Biochemist: The target is a polyketide cyclase from Lysinibacillus: MSGKLPDIVKTITLNAPIEKVWDTVATAEKIASWFMPNDFQPIEGHEFTIQSPFGPSPCKVERVDAPHFLRFAWDEDGWFVTFELKEVGEQTEFTLTHGGWKEASHIIPKANAATEAIRTKMDGGWTMIIHHKLKEIAEA

The starting binder is a nanobody: QLQLVESGGGLVQAGGSMRLSCAASRNLFGNFNGWHRQAPGKQRELVAKIEGGKTKVADSVKGRFTISRDNTKNTVYLQMNSLKVEDTAVYYCAAYFPIMFLDYWGQGTQVTVSS

Numbering each chain sequentially, where do they meet?

Structural biologist: The binder's CDR3 lies against target loop residues M36, P53 and F54 and a helical stretch including M122 and I129, while CDR2 forms salt bridges with target K133 and E136. All structures and binding effects here are predicted rather than measured.

Biochemist: What about binder substitutions F32→D, F97→Q and I99→T?

Structural biologist: F32 touches target W34 and K133, F97 target M36 and P53, and I99 a hydrophobic patch around target W126. The design is predicted to be severely damaging. No reliable pose emerges, probably because polar groups replace so much nonpolar surface.

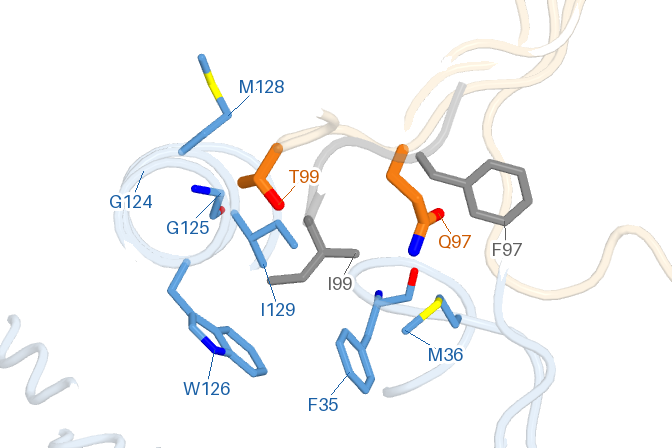
I99→T and F97→Q overlaid on the earlier pose near target F35, M36 and W126, with old side chains gray, new ones orange and target residues blue. Throughout, dashed lines are the polar contacts of just the one model drawn; the discussion ignores those that don't recur across predictions.

Biochemist: And F32→N, F97→G and P98→N?

Structural biologist: Besides those phenylalanines, this replaces a proline grazing target I129. Affinity is expected to fall sharply. The binder's placement becomes uncertain, plausibly from lost aromatic packing.

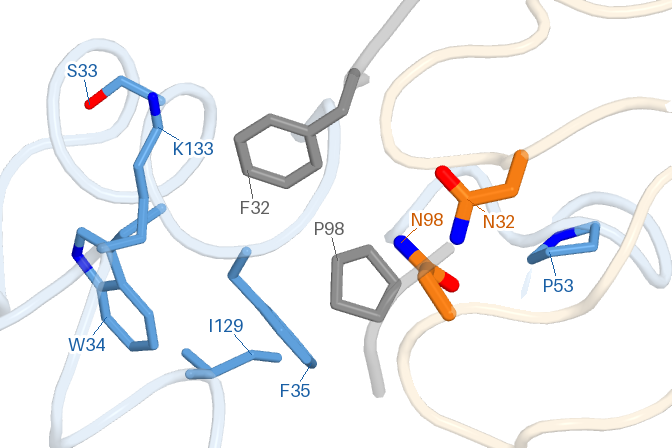
P98→N and F32→N near target W34, I129 and K133.

Biochemist: M100→Y with Y104→F?

Structural biologist: In CDR3, M100 contacts target F54 and M122, and Y104 target P53. The pair is expected to enhance affinity and becomes the incumbent. Y100 adds target M36 and P53, perhaps filling the space better. F104 keeps its contact, and binder L2 gains a backbone hydrogen bond with P53, though binder R26 loses its bond to target S52.

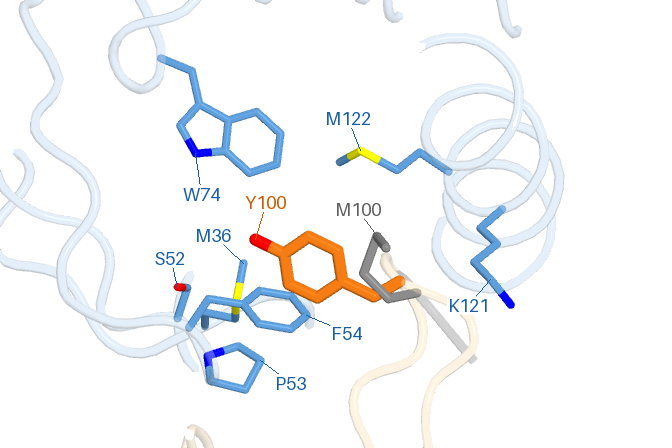
M100→Y among target M36, P53, F54 and M122.

Biochemist: From there, F29→Y, G30→L and Y100→L?

Structural biologist: CDR1's F29 and G30 skim target P37; Y100 sits as described. This is predicted to be damaging. Y29 settles against P37 and L30 finds no steady partner, while L100 loses target M36, a possible cause.

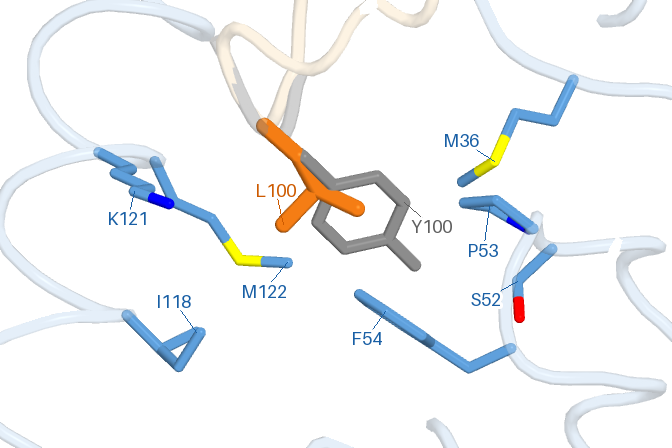
Y100→L near target M36, F54 and M122.

Biochemist: How about Y100→Q and L102→V?

Structural biologist: Both old side chains touch target F54. Replacing them is expected to reduce affinity greatly. No dependable pose remains, suggesting this patch needs bulky cover.

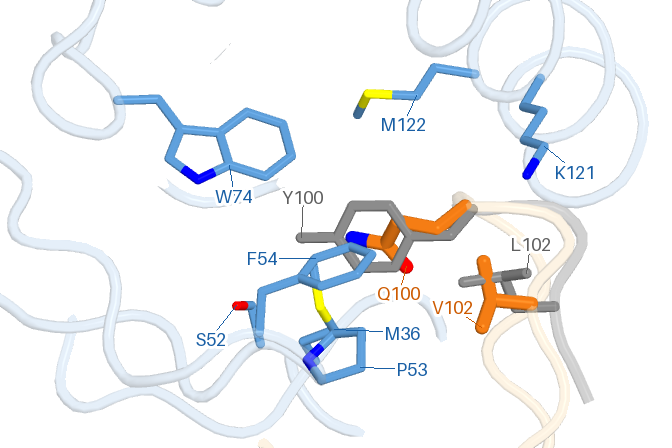
Y100→Q and L102→V near target P53 and F54.

Biochemist: F29→L with F97→V?

Structural biologist: F29 brushes target P37, and F97 spans target M36 and P53. The prediction is a damaging change. L29 reaches target A32, but V97 loses M36, perhaps being too short.

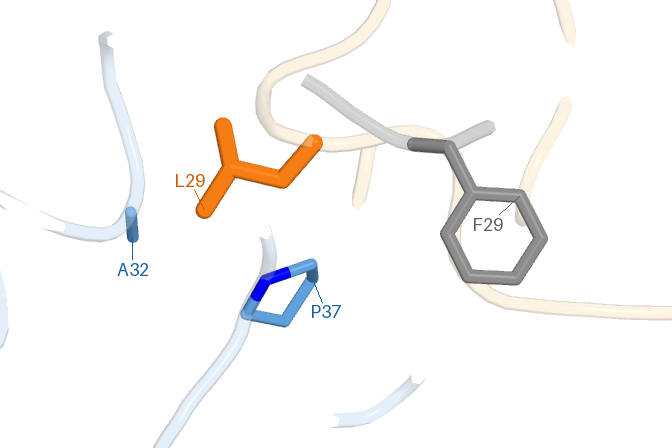
F29→L near target A32 and P37, with the old binder overlaid on the new pose.

Biochemist: N31→T and I99→H?

Structural biologist: N31 grazes target A32 and S33, while I99 nestles among target F35, M36, M122, W126 and I129. This is predicted to be highly damaging. The pose is unresolved; polar histidine probably suits that greasy patch poorly.

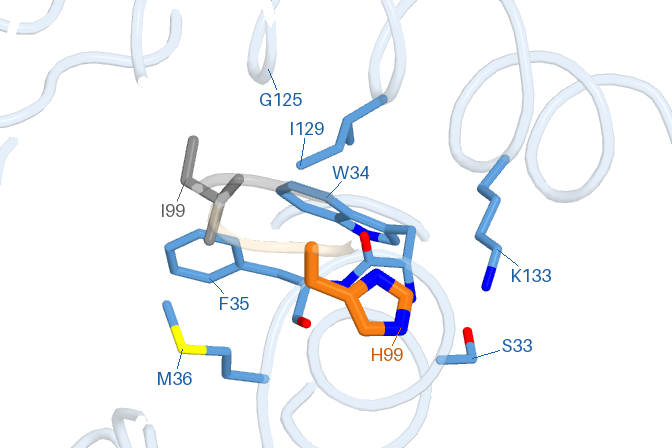
I99→H near target F35, M36 and I129.

Biochemist: What of N27→Y and F101→M?

Structural biologist: N27 skims target Q51, and F101 lies over target G124 and G125. Reduced affinity is expected. Both replacements contact those same partners, but the pose shifts and binder L2 and F104 lose interactions with target P53, possibly explaining it.

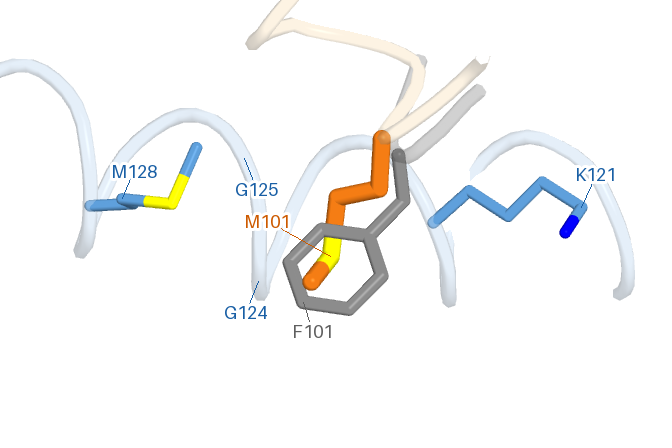
F101→M beside target G124 and G125.

Biochemist: E51→D with F104→Q?

Structural biologist: E51's backbone hydrogen-bonds to target K133, and F104 rests on target P53. The pair is predicted to be tolerated, with little change, so the incumbent stays. D51 forms a salt bridge with K133, perhaps offsetting Q104's lack of contact.

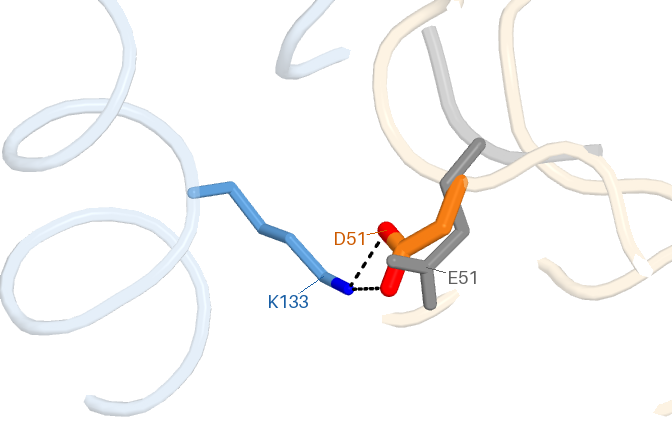
E51→D beside target K133.

Biochemist: And E51→S, Y100→M and F104→W?

Structural biologist: Those same positions change along with the tyrosine spanning target M36 to F54. This is expected to reduce affinity. W104 adds target F54, but S51 disengages and M100 trades target M36 and P53 for K121, apparently a poor exchange.

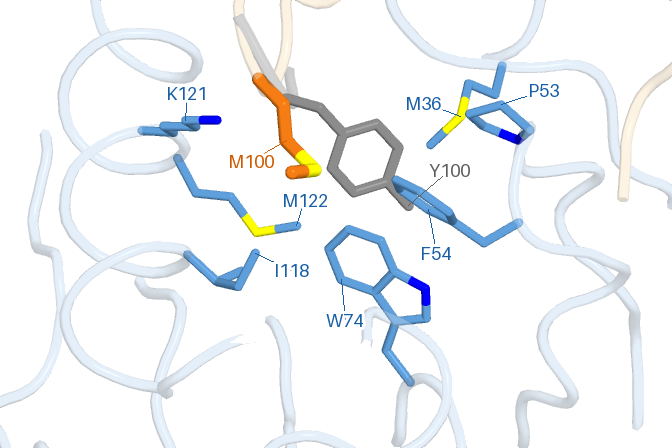
Y100→M near target M36, F54 and K121.

Biochemist: F32→H plus P98→S?

Structural biologist: F32 meets target S33, W34 and K133, and P98 target I129. Together the substitutions are predicted to be damaging. H32 has no stable contact and S98 only grazes the helix, so lost packing seems responsible.

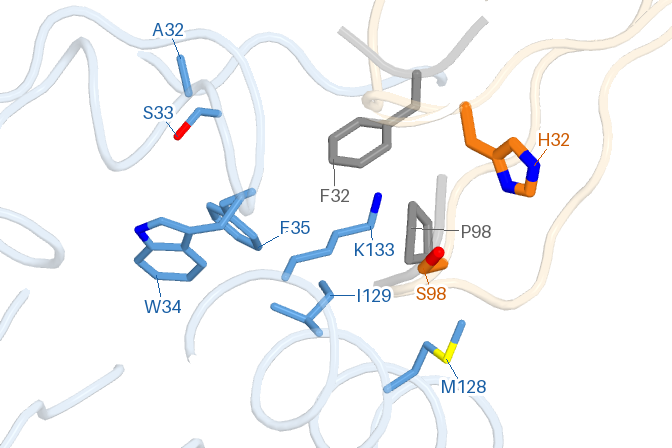
P98→S and F32→H near target W34, I129 and K133.

Biochemist: P98→Y with I99→L?

Structural biologist: Both touch target I129, with I99 extending to target M36. Affinity is expected to drop. Y98 reaches target M128 and K133, but binder F32 loses K133 and L99 loses M36, so shape may matter as well as hydrophobicity.

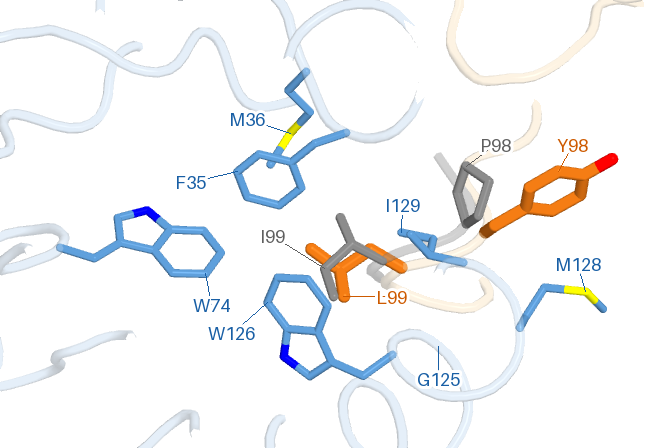
I99→L and P98→Y near target M36, M128 and I129.

Biochemist: What about G52→Y and F97→W?

Structural biologist: CDR2's G52 lightly touches target S33 and K133; F97 covers target M36 and P53. The design is predicted to be damaging. W97 keeps both partners, and Y52 meets target S33, W34 and K133. The bulk may displace neighbours, since binder F32 loses K133 and L2 its hydrogen bond.

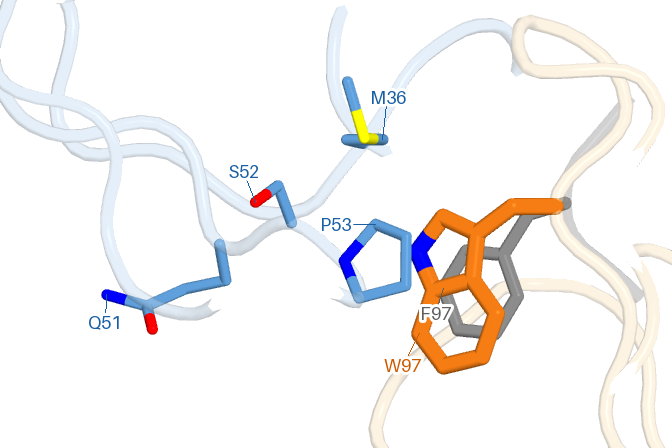
F97→W beside target M36 and P53.

Biochemist: F29→G, F97→Y and F101→Q?

Structural biologist: These rings respectively skim target P37, span M36 and P53, and cover G124 and G125. The substitutions are expected to enhance affinity greatly, giving a new incumbent. Y97 keeps its partners and G29 stays peripheral. Binder Q101, G30 and N31 gain hydrogen bonds to the target backbone at K121, A32 and F35, respectively. Glycine may let CDR1 settle closer, but no single substitution can be credited.

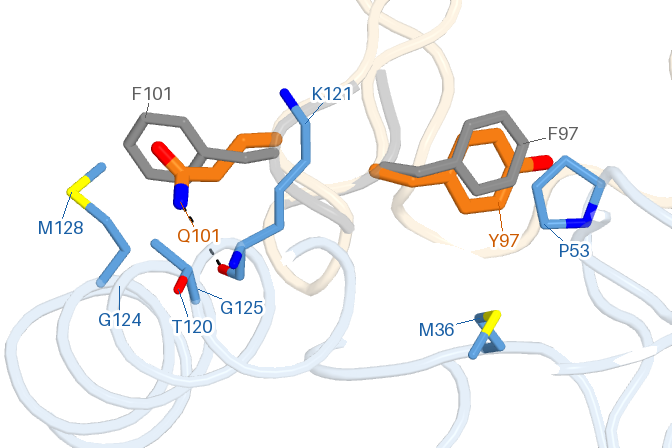
F101→Q and F97→Y near target M36, P53 and K121.

Biochemist: On that background, G30→A, N31→D and Y97→F?

Structural biologist: G30 and N31 make those bonds, and Y97 touches target M36 and P53. A damaging effect is predicted. D31 pairs with target K133, but both bonds vanish and F97 loses M36, probably outweighing the salt bridge.

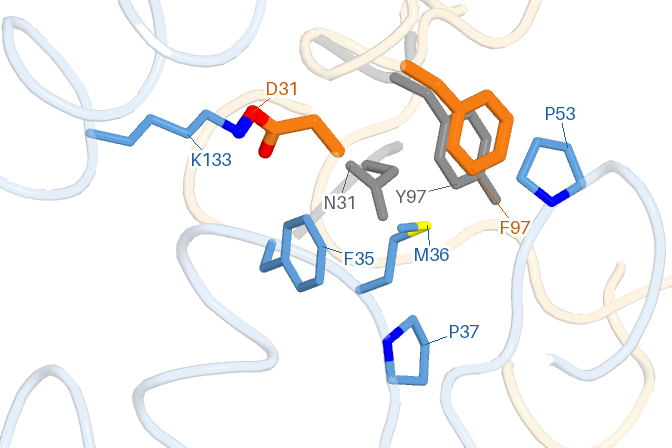
N31→D and Y97→F near target F35, M36 and K133.

Biochemist: P98→L and L102→Q?

Structural biologist: P98 contacts target I129, and L102 target F54. This is predicted to be advantageous, and both substitutions carry forward. Q102 retains F54, while L98 spreads across target M128, I129 and K133, plausibly covering the helix better.

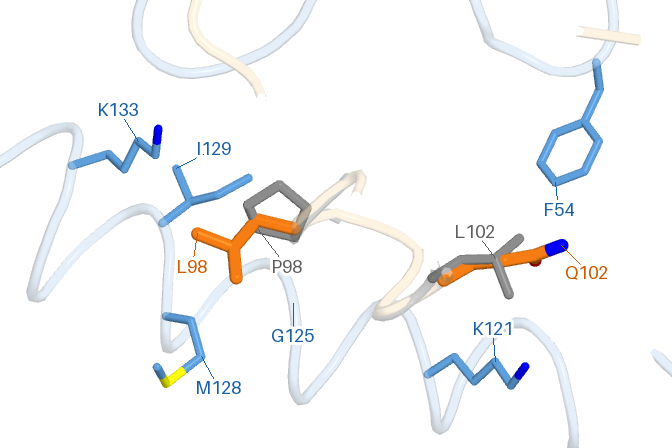
P98→L and L102→Q near target F54, M128 and I129.

Biochemist: Y100→F with F104→L?

Structural biologist: Both rings now touch target P53 and F54. A large reduction in affinity is expected. L104 only grazes P53, and binder Q102 loses F54. F100 keeps the tyrosine's partners, so any role for the missing hydroxyl is not evident from the contacts.

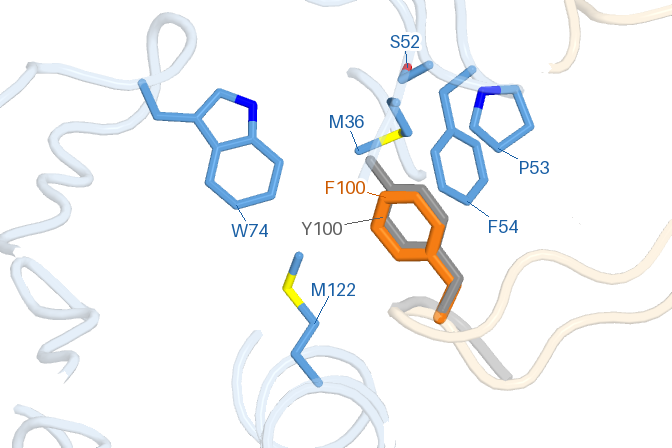
Y100→F among target M36, P53, F54 and M122.

Biochemist: And R26→K, G30→F and N31→D?

Structural biologist: In the incumbent, these hydrogen-bond to the target backbone at S52, A32 and F35, respectively. The change is predicted to be strongly damaging. F30 contacts target A32 and S33, and D31 pairs with target K133, but all those backbone bonds disappear, the likely cost.

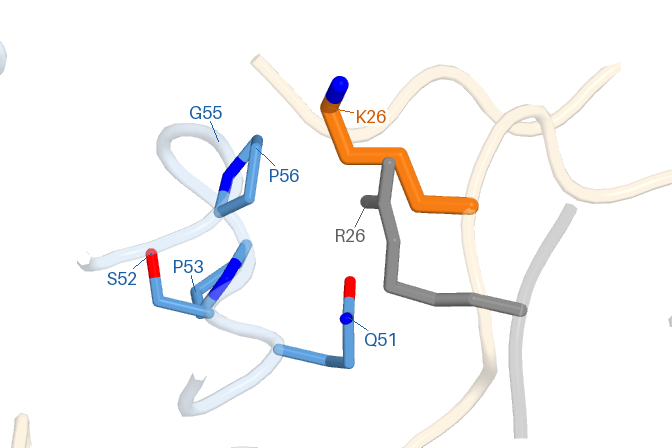
R26→K near target S52, P53 and G55.

Biochemist: Which design is best overall?

Structural biologist: The one carrying F29→G, F97→Y, P98→L, M100→Y, F101→Q, L102→Q and Y104→F. Its interface is confidently modelled, and it is expected to enhance affinity greatly over the start: QLQLVESGGGLVQAGGSMRLSCAASRNLGGNFNGWHRQAPGKQRELVAKIEGGKTKVADSVKGRFTISRDNTKNTVYLQMNSLKVEDTAVYYCAAYYLIYQQDFWGQGTQVTVSS

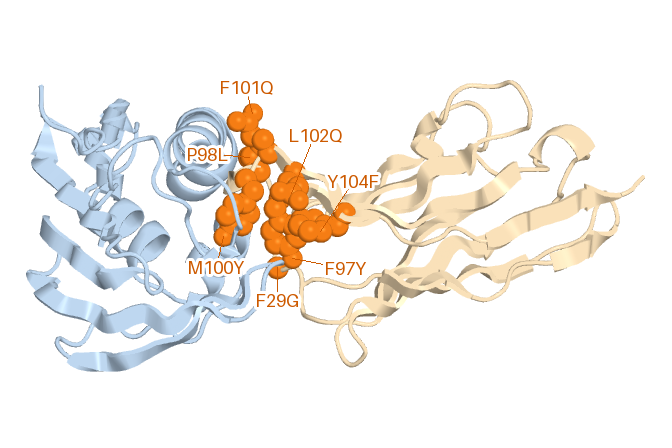
The final complex, with the target pale blue, the binder pale orange and side chains differing from the start as orange spheres.

Biochemist: So what does this target want from a binder?

Structural biologist: The predictions favor a hydrophobic CDR3 core: tyrosines at 97 and 100 spanning target M36 and P53, isoleucine at 99 in the patch around target W126, and leucine at 98 along the helix. Around it, they favor hydrogen bonds to the target backbone from binder R26, G30, N31 and Q101, with glycine at 29. Binder Q102 and F104 cover target F54, and an acidic residue at 51 pairs with target K133.

They disfavor designs that shrink 97, put polar residues at 32 or 99, replace Y100, or trade CDR1's hydrogen bonds for bulk or charge. Because the substitutions came in groups, each single-position preference remains an inference.